Nanobody replacements against an archaeal thioredoxin

This site on an archaeal thioredoxin, a small redox protein, poses a problem of mixed chemistry. Lysines, an arginine and glutamates lie among methionines and exposed backbone, so a binder has to accommodate both charges, cover nonpolar surface and replace the hydrogen bonds of any water it displaces. All structures and binding outcomes here were predicted by computation, and none was measured.

Target sequence: MERLTGADFDGTKLSRDGTLAVTFSAKWCPYCRDFMAKFKTAELSVEKAMGDVTDEESALWDDFKLEVVPTLVLFRDGEAVWRRDGARHVGLNGADIDALRAAL

Starting nanobody: EVQLVESGGGLVQPGGSLRLSCAASGFTVEDFDMSWVRQAPGKGLEWVSYIDSFDDSINYADSVKGRFTISRDNSKNTLYLQMNSLRAEDTASYYCARTQGLTFENTVWGQGTLVTVSS

Computed backbone of the complex, before any changes:
Amino acid sequence: MERLTGADFDGTKLSRDGTLAVTFSAKWCPYCRDFMAKFKTAELSVEKAMGDVTDEESALWDDFKLEVVPTLVLFRDGEAVWRRDGARHVGLNGADIDALRAAL
Amino acid sequence: EVQLVESGGGLVQPGGSLRLSCAASGFTVEDFDMSWVRQAPGKGLEWVSYIDSFDDSINYADSVKGRFTISRDNSKNTLYLQMNSLRAEDTASYYCARTQGLTFENTVWGQGTLVTVSS
């Protein structure tokens, strides 16, 4: 899947058309590693990407008000239209991917 | 336009080596999951190897571990597959692919390059 950084966004707007499911993730986050393993194997009718927030100085932390990663966001034509924050001490799991599918 | 162009296939004897190349245009290979996938004559697709765009981790099919090495040169926007100790069962069309993790949905495929391993 595509790796996105702050350069791909203007605030919370993604510079592209279409529908994209983005997981915001950091390499140092164990819950992110666990969820990304599930997200990579998930069959979705839309494109998947990861928003790389490994750099704690990334503008994405403030722009998306990320307090917990992983965070799953659905974009339509560059607009964030649906979001699921990871639960403290749990992160995200397969049920959150199921909820994403329901929101498509 | 997003494109992948494979090269480097050919006829090689068992135990020989080949290096496949995949030149990408229209996107940056470093930012995407990149895979090698093969199809033996009359068979389905078999995942050979991939590089993960997030953590740069590399995975191989058990049938090629220790013999094949995936790599990329970001300055040339090119993906490689070094194939050593080739066997007859490695005979296949080899495809470079921009994948979405470990699924084939929304995959961008190259045209393929034929590798024939025969004495």

Residues are numbered sequentially along each chain, not by an antibody scheme. In the starting model, CDR1 lay along the target's N-terminus, from Met1 to Arg3. In CDR2, Asp52 formed a salt bridge with target Lys40, and Phe54 rested on a neighbouring patch. CDR3 reached target Met1 and the stretch from Lys40 to Lys48. Each candidate carried two binder replacements made on the running best, initially this starting design.

Candidate 1. With Gly101Ala and Leu102Lys, the binder was predicted to associate less readily than the running best. In CDR3, Gly101 had grazed target Met1 and Lys40, while Leu102 had made a backbone hydrogen bond with Lys40 and covered Thr41. No reliable pose emerged. A new positive charge near Lys40 may have been unwelcome, as may a methyl group in place of flexible glycine.

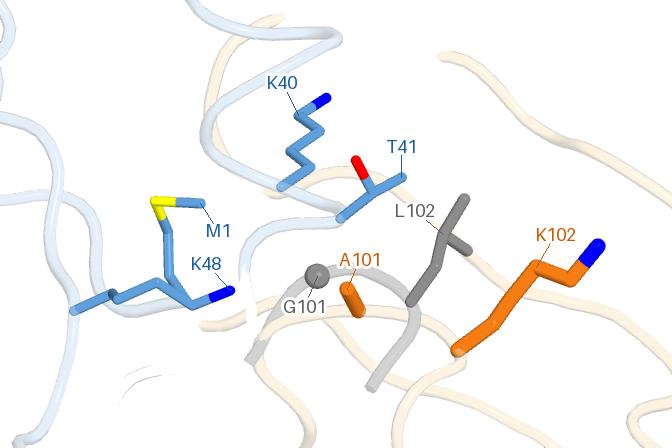
Gly101Ala and Leu102Lys laid onto the earlier pose near target Met1, Lys40 and Thr41, with old side chains gray, new ones orange and target residues blue. Each close-up shows one of several predicted models, with close polar atoms joined by dashes; a bond that most other predictions lack is treated as absent in the text.

Candidate 2. Phe54Val with Asn106Leu underperformed the running best in the prediction. Phe54 had lain against target Ser25, Ala26, Lys27 and Met50, whereas Asn106 in CDR3 had only skimmed Leu44, Val46 and Glu47. The variant could not be placed with confidence, perhaps because valine could not span the surface covered by the ring.

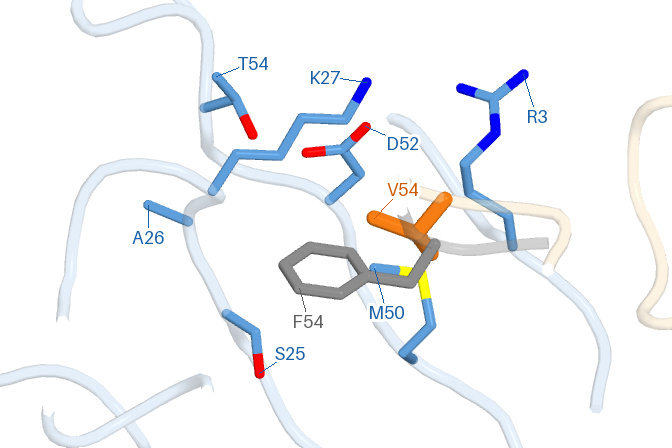
Phe54Val laid onto the earlier pose near target Ser25, Ala26, Lys27 and Met50.

Candidate 3. Asp52Glu with Gly101Trp was predicted to be affinity-reducing, and its binding geometry was uncertain. Glutamate kept the charge that had paired with target Lys40 but added length, while tryptophan put a double ring where there had been no side chain. Either could have disturbed the fit around that lysine.

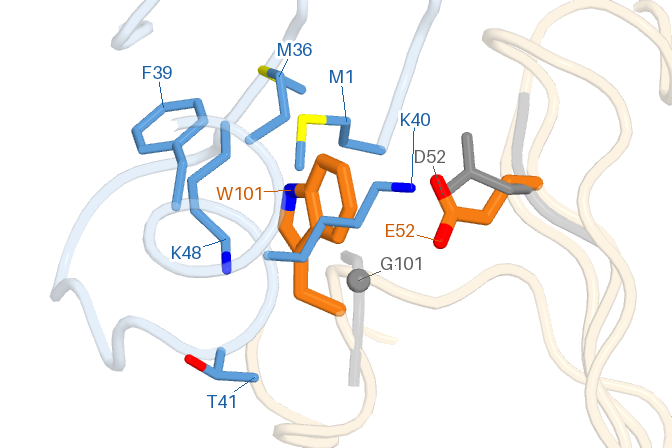
Gly101Trp and Asp52Glu laid onto the earlier pose near target Met1, Met36 and Lys40.

Candidate 4. With Glu30Asp and Phe32Tyr in CDR1, the binder was expected to bind worse. Glu30 had hardly reached target Arg3, and Phe32 had leaned on Glu2. No dependable pose resulted, and the old contacts did not explain why such conservative replacements fared poorly.

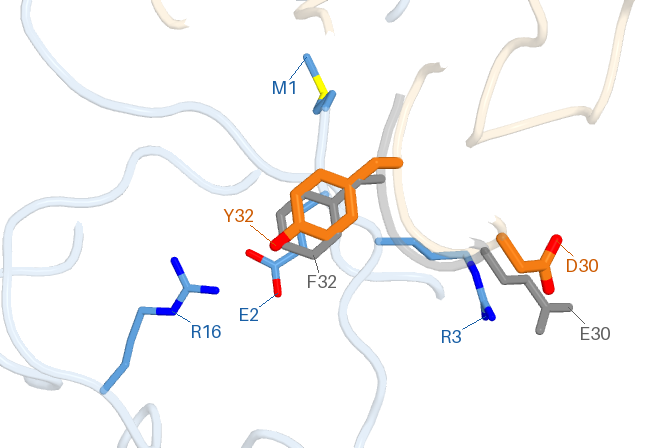
Phe32Tyr and Glu30Asp with target Met1, Glu2 and Arg3.

Candidate 5. Asp31Ile with Glu105Thr was predicted to associate far more readily than the running best. Ile31 gave up a salt bridge to target Arg3 but kept the backbone hydrogen bond and packed against that residue. In CDR3, Glu105 had hydrogen-bonded to the backbone of target Leu44 while holding its negative charge close to Glu43. Thr105 instead hydrogen-bonded to Glu43. Relief of that repulsion probably helped, although the two contributions were not separated. Both replacements were carried forward.

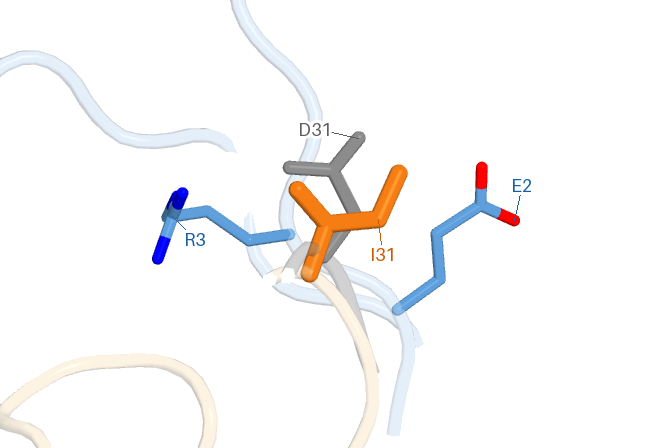
Asp31Ile with target Glu2 and Arg3.

Candidate 6. Phe54Leu with Thr105Arg was computed to underperform the running best by a wide margin, and no trustworthy pose was found. Leucine lacked the flat face that had met target Lys27 and Met50. Arginine complemented the charge of target Glu43, but may have been too long to substitute for threonine's hydrogen bond.

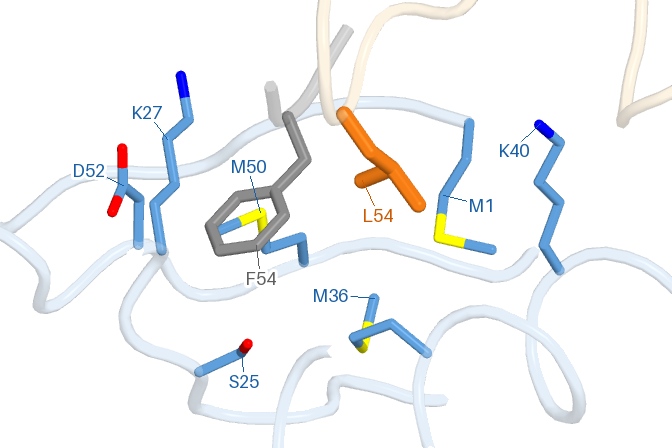
Phe54Leu with target Ser25, Lys27 and Met50.

Candidate 7. Gly101Ser with Thr105Asp was predicted to be strongly affinity-reducing. The pose was unresolved, but aspartate presumably restored repulsion with target Glu43. Even serine's small side chain may also have strained the loop near target Lys40.

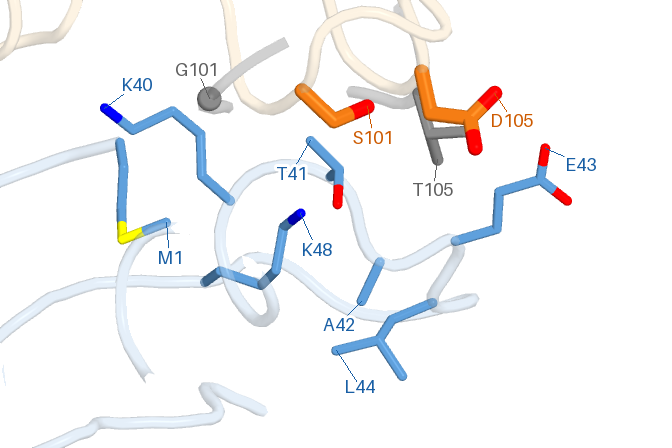
Gly101Ser and Thr105Asp with target Lys40, Glu43 and Leu44.

Candidate 8. With Gln100Tyr and Leu102Pro in CDR3, the binder was expected to bind much worse. Gln100 had packed against target Glu47 and Lys48 and exchanged hydrogen bonds with the latter. The variant found no convincing placement. Proline, which lacks a backbone NH and restricts loop shape, may have broken the backbone pairing with target Lys40.

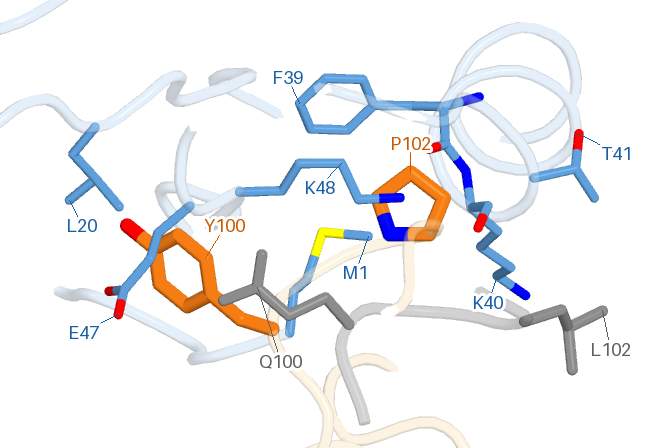
Gln100Tyr and Leu102Pro laid onto the earlier pose near target Lys40, Thr41, Glu47 and Lys48.

Candidate 9. Ser57Val with Asn106Tyr was modelled as associating less readily than the running best. In CDR2, Val57 only brushed target Lys40, as serine had. Asn106 had been resting on target Glu47, but Tyr106 held no lasting contact. A new salt bridge from Glu30 to target Arg3 and packing of Tyr50 on target Lys40 apparently did not compensate.

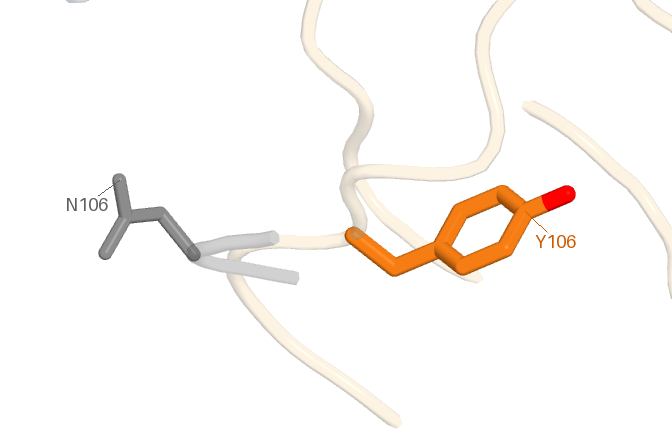
Asn106Tyr with the old binder laid onto the new pose and no target residue near enough to draw.

Candidate 10. Ser53Thr with Leu102His roughly matched the running best in the prediction and was not kept. In CDR2, Thr53 preserved serine's hydrogen bond to the backbone of target Met1 but lost one to Arg3. His102 kept the backbone bond with target Lys40 without packing on Thr41. Meanwhile, Phe54 left target Ser25 and gained Arg33 and Met36, so the losses and gains may have cancelled.

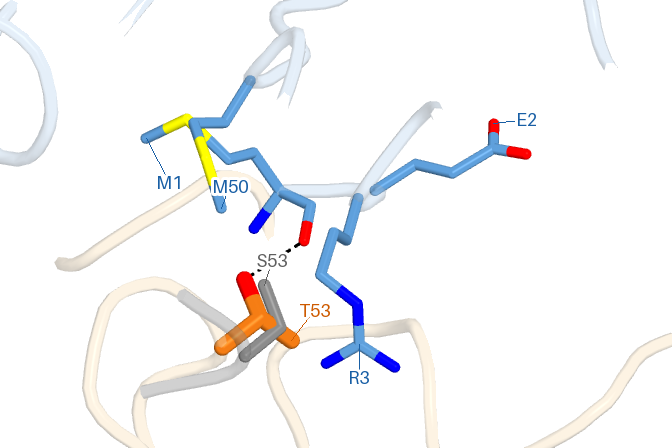
Ser53Thr with target Met1, Glu2, Arg3 and Met50.

Candidate 11. Thr99Trp with Gly101Arg was computed to be severely affinity-reducing, with no credible pose. Thr99 in CDR3 had paired backbone to backbone with target Met1. Two bulky side chains probably crowded this close approach, and arginine also brought a like charge toward target Lys40.

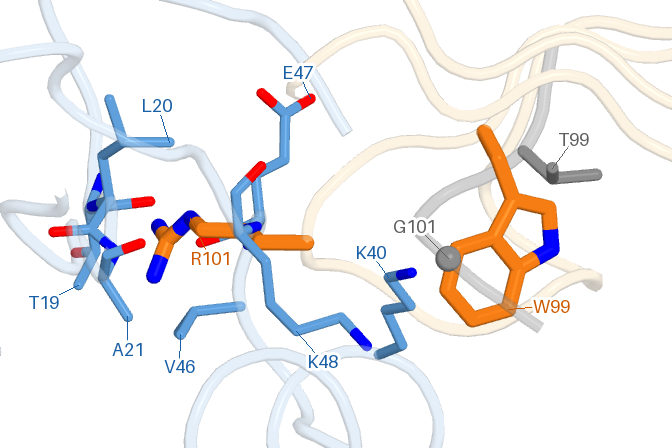
Thr99Trp and Gly101Arg laid onto the earlier pose near target Lys40, Glu47 and Lys48.

Candidate 12. With Phe104Tyr and Thr105Glu, the binder was expected to bind worse. Phe104 in CDR3 had only glanced off target Glu43, and tyrosine made no persistent contact. Glu105 traded threonine's hydrogen bond for renewed charge opposition with Glu43, supporting the inference that an acid did not suit this position.

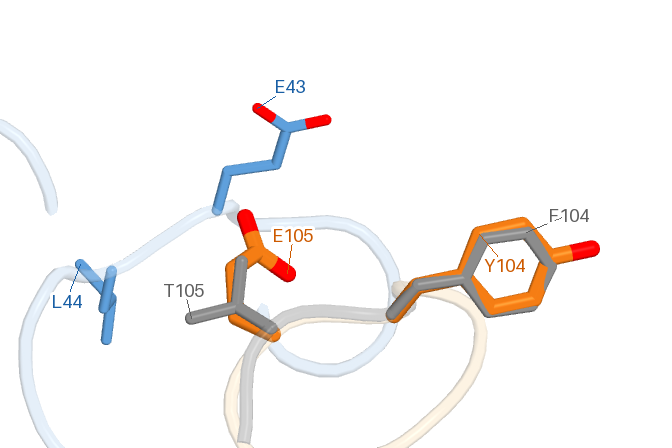
Thr105Glu and Phe104Tyr with target Glu43 and Leu44.

Candidate 13. Thr99Leu with Leu102Ser was predicted to associate far less readily than the running best, and its placement was unreliable. Both original residues had made backbone bonds, to target Met1 and Lys40 respectively. The new side chains may have altered the loop shape that presented those bonds.

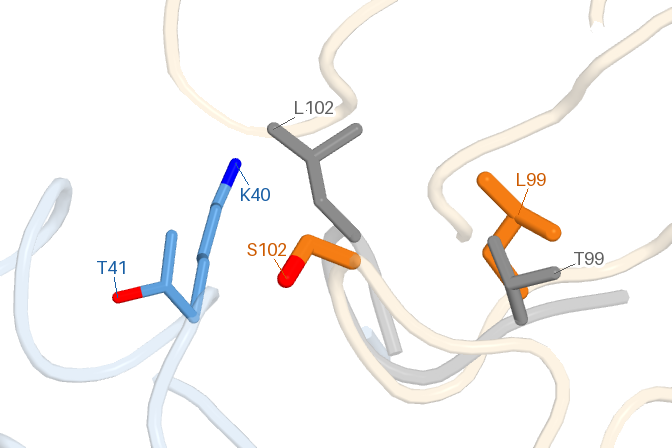
Leu102Ser and Thr99Leu with target Lys40 and Thr41.

Candidate 14. Ser53Tyr with Phe54Trp fell far short of the running best in the prediction. No pose was well supported. Enlarging both neighbours plausibly overfilled the space where serine had bonded to target Met1 and Arg3 and phenylalanine had lain against Lys27 and Met50.

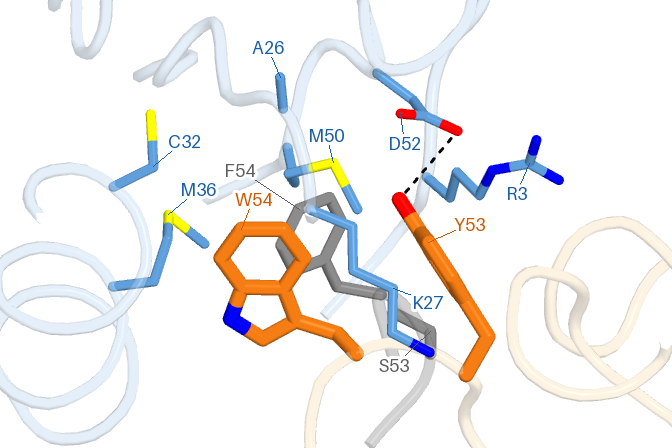
Phe54Trp and Ser53Tyr with target Arg3, Lys27, Met36 and Met50.

Candidate 15. Ser53Arg with Thr105Ile was predicted to be sharply affinity-reducing and gave no firm pose. Arginine would have brought bulk and positive charge beside target Arg3. Isoleucine kept threonine's branching but lacked a hydroxyl for target Glu43.

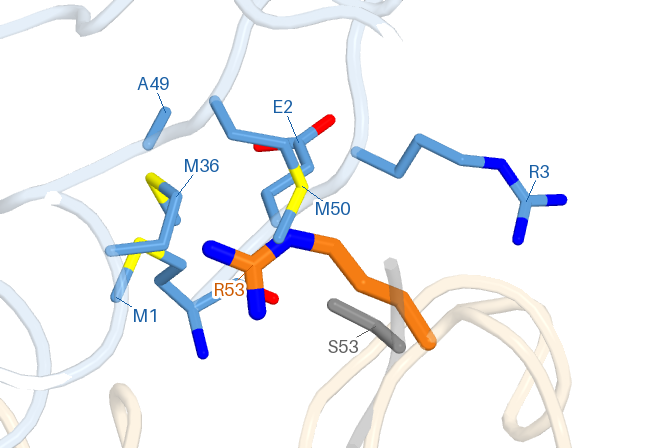
Ser53Arg laid onto the earlier pose near target Met1, Glu2 and Arg3.

Candidate 16. With Phe32Trp and Asp55Tyr, the binder was expected to bind better. Trp32 covered target Met1 as well as Glu2. In CDR2, Asp55 had scarcely met target Lys27, whereas Tyr55 packed against Lys27 and Arg33 and hydrogen-bonded to the Arg33 backbone. Aromatic rings can lie along the long side chains of such basic residues, which may explain the fit. Tyr50 also gained a hydrogen bond to target Lys40. Both replacements were carried forward, their individual shares unknown.

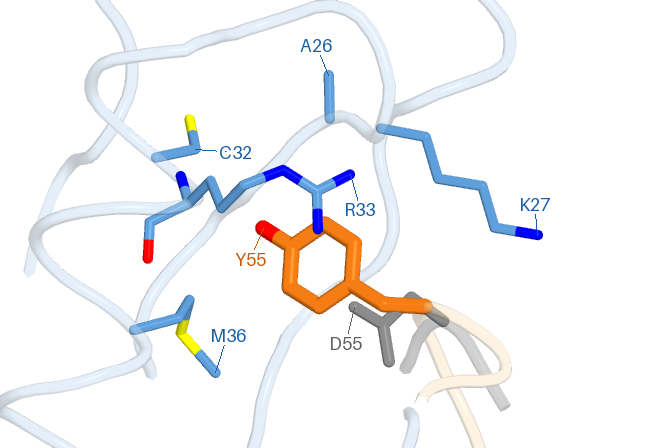
Asp55Tyr with target Lys27, Arg33 and Met36.

Candidate 17. Trp32Phe with Ser53Tyr was modelled as associating much less readily than the running best. Phe32 retained target Glu2 but lost Met1, and Tyr53 packed on Arg3 in place of a backbone hydrogen bond. Ile31 stopped packing on target Arg3, and Tyr50 lost its bond to Lys40. The loss could not be assigned to the reversion alone, since tyrosine may have crowded the N-terminus.

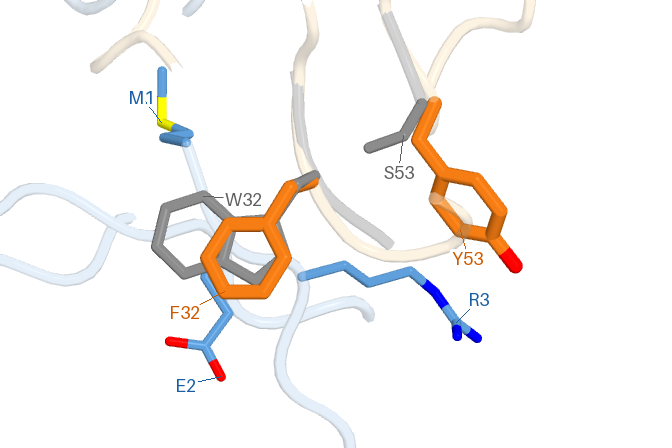
Ser53Tyr and Trp32Phe with target Met1, Glu2 and Arg3.

Candidate 18. Tyr50His with Gly101Leu greatly underperformed the running best in the prediction. His50 in CDR2 lost the hydrogen bond to target Lys40 and found no stable partner. The binder adopted a different pose, with Leu101 against target Arg33, suggesting that the original arrangement could not accommodate the pair.

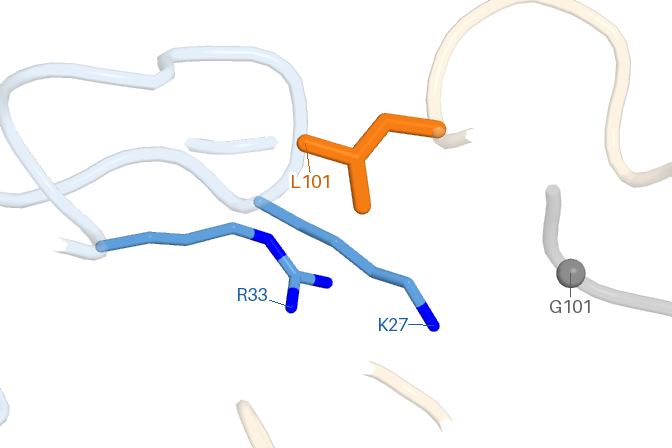
Gly101Leu near target Lys27 and Arg33, with the old binder laid onto the new pose.

The best design overall was candidate 16, carrying Asp31Ile, Phe32Trp, Asp55Tyr and Glu105Thr. It was predicted to bind far better than the start, with moderate confidence in its modelled interface.

Final nanobody: EVQLVESGGGLVQPGGSLRLSCAASGFTVEIWDMSWVRQAPGKGLEWVSYIDSFYDSINYADSVKGRFTISRDNSKNTLYLQMNSLRAEDTASYYCARTQGLTFTNTVWGQGTLVTVSS

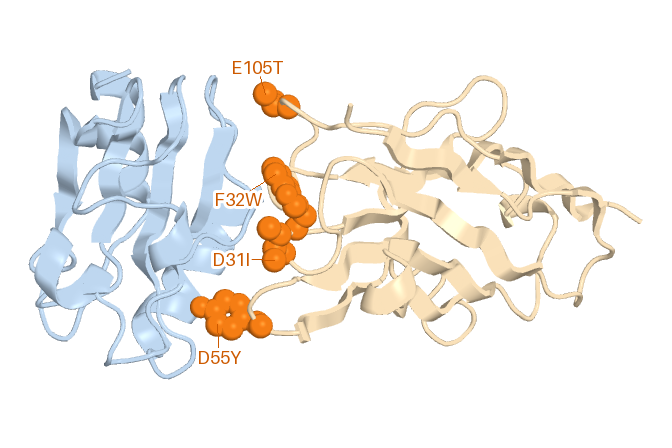
The final complex, with the target pale blue, the binder pale orange and side chains differing from the start as orange spheres.

For this target, the predictions favored backbone pairing with the N-terminus through binder positions 31, 33 and 99, with nonpolar cover from Ile31 and Trp32 and a small hydroxyl residue at 53. Target Lys40 was held by binder Asp33, Asp52 and Tyr50, plus the backbone of 102. Phenylalanine at 54 and tyrosine at 55 suited the surface around target Lys27, Arg33 and Met50. In CDR3, the favored arrangement kept Gln100 bonded to target Lys48, Thr103 and Asn106 resting on Glu43 and Glu47 respectively, and a short, neutral hydrogen-bond donor at 105 facing Glu43.

The predictions disfavored acids at binder position 105, bulk at 53 or 99, and every substitute tried for Phe54 or Gly101. Because replacements always came in pairs, these preferences remained inferences, best supported where several different pairings agreed.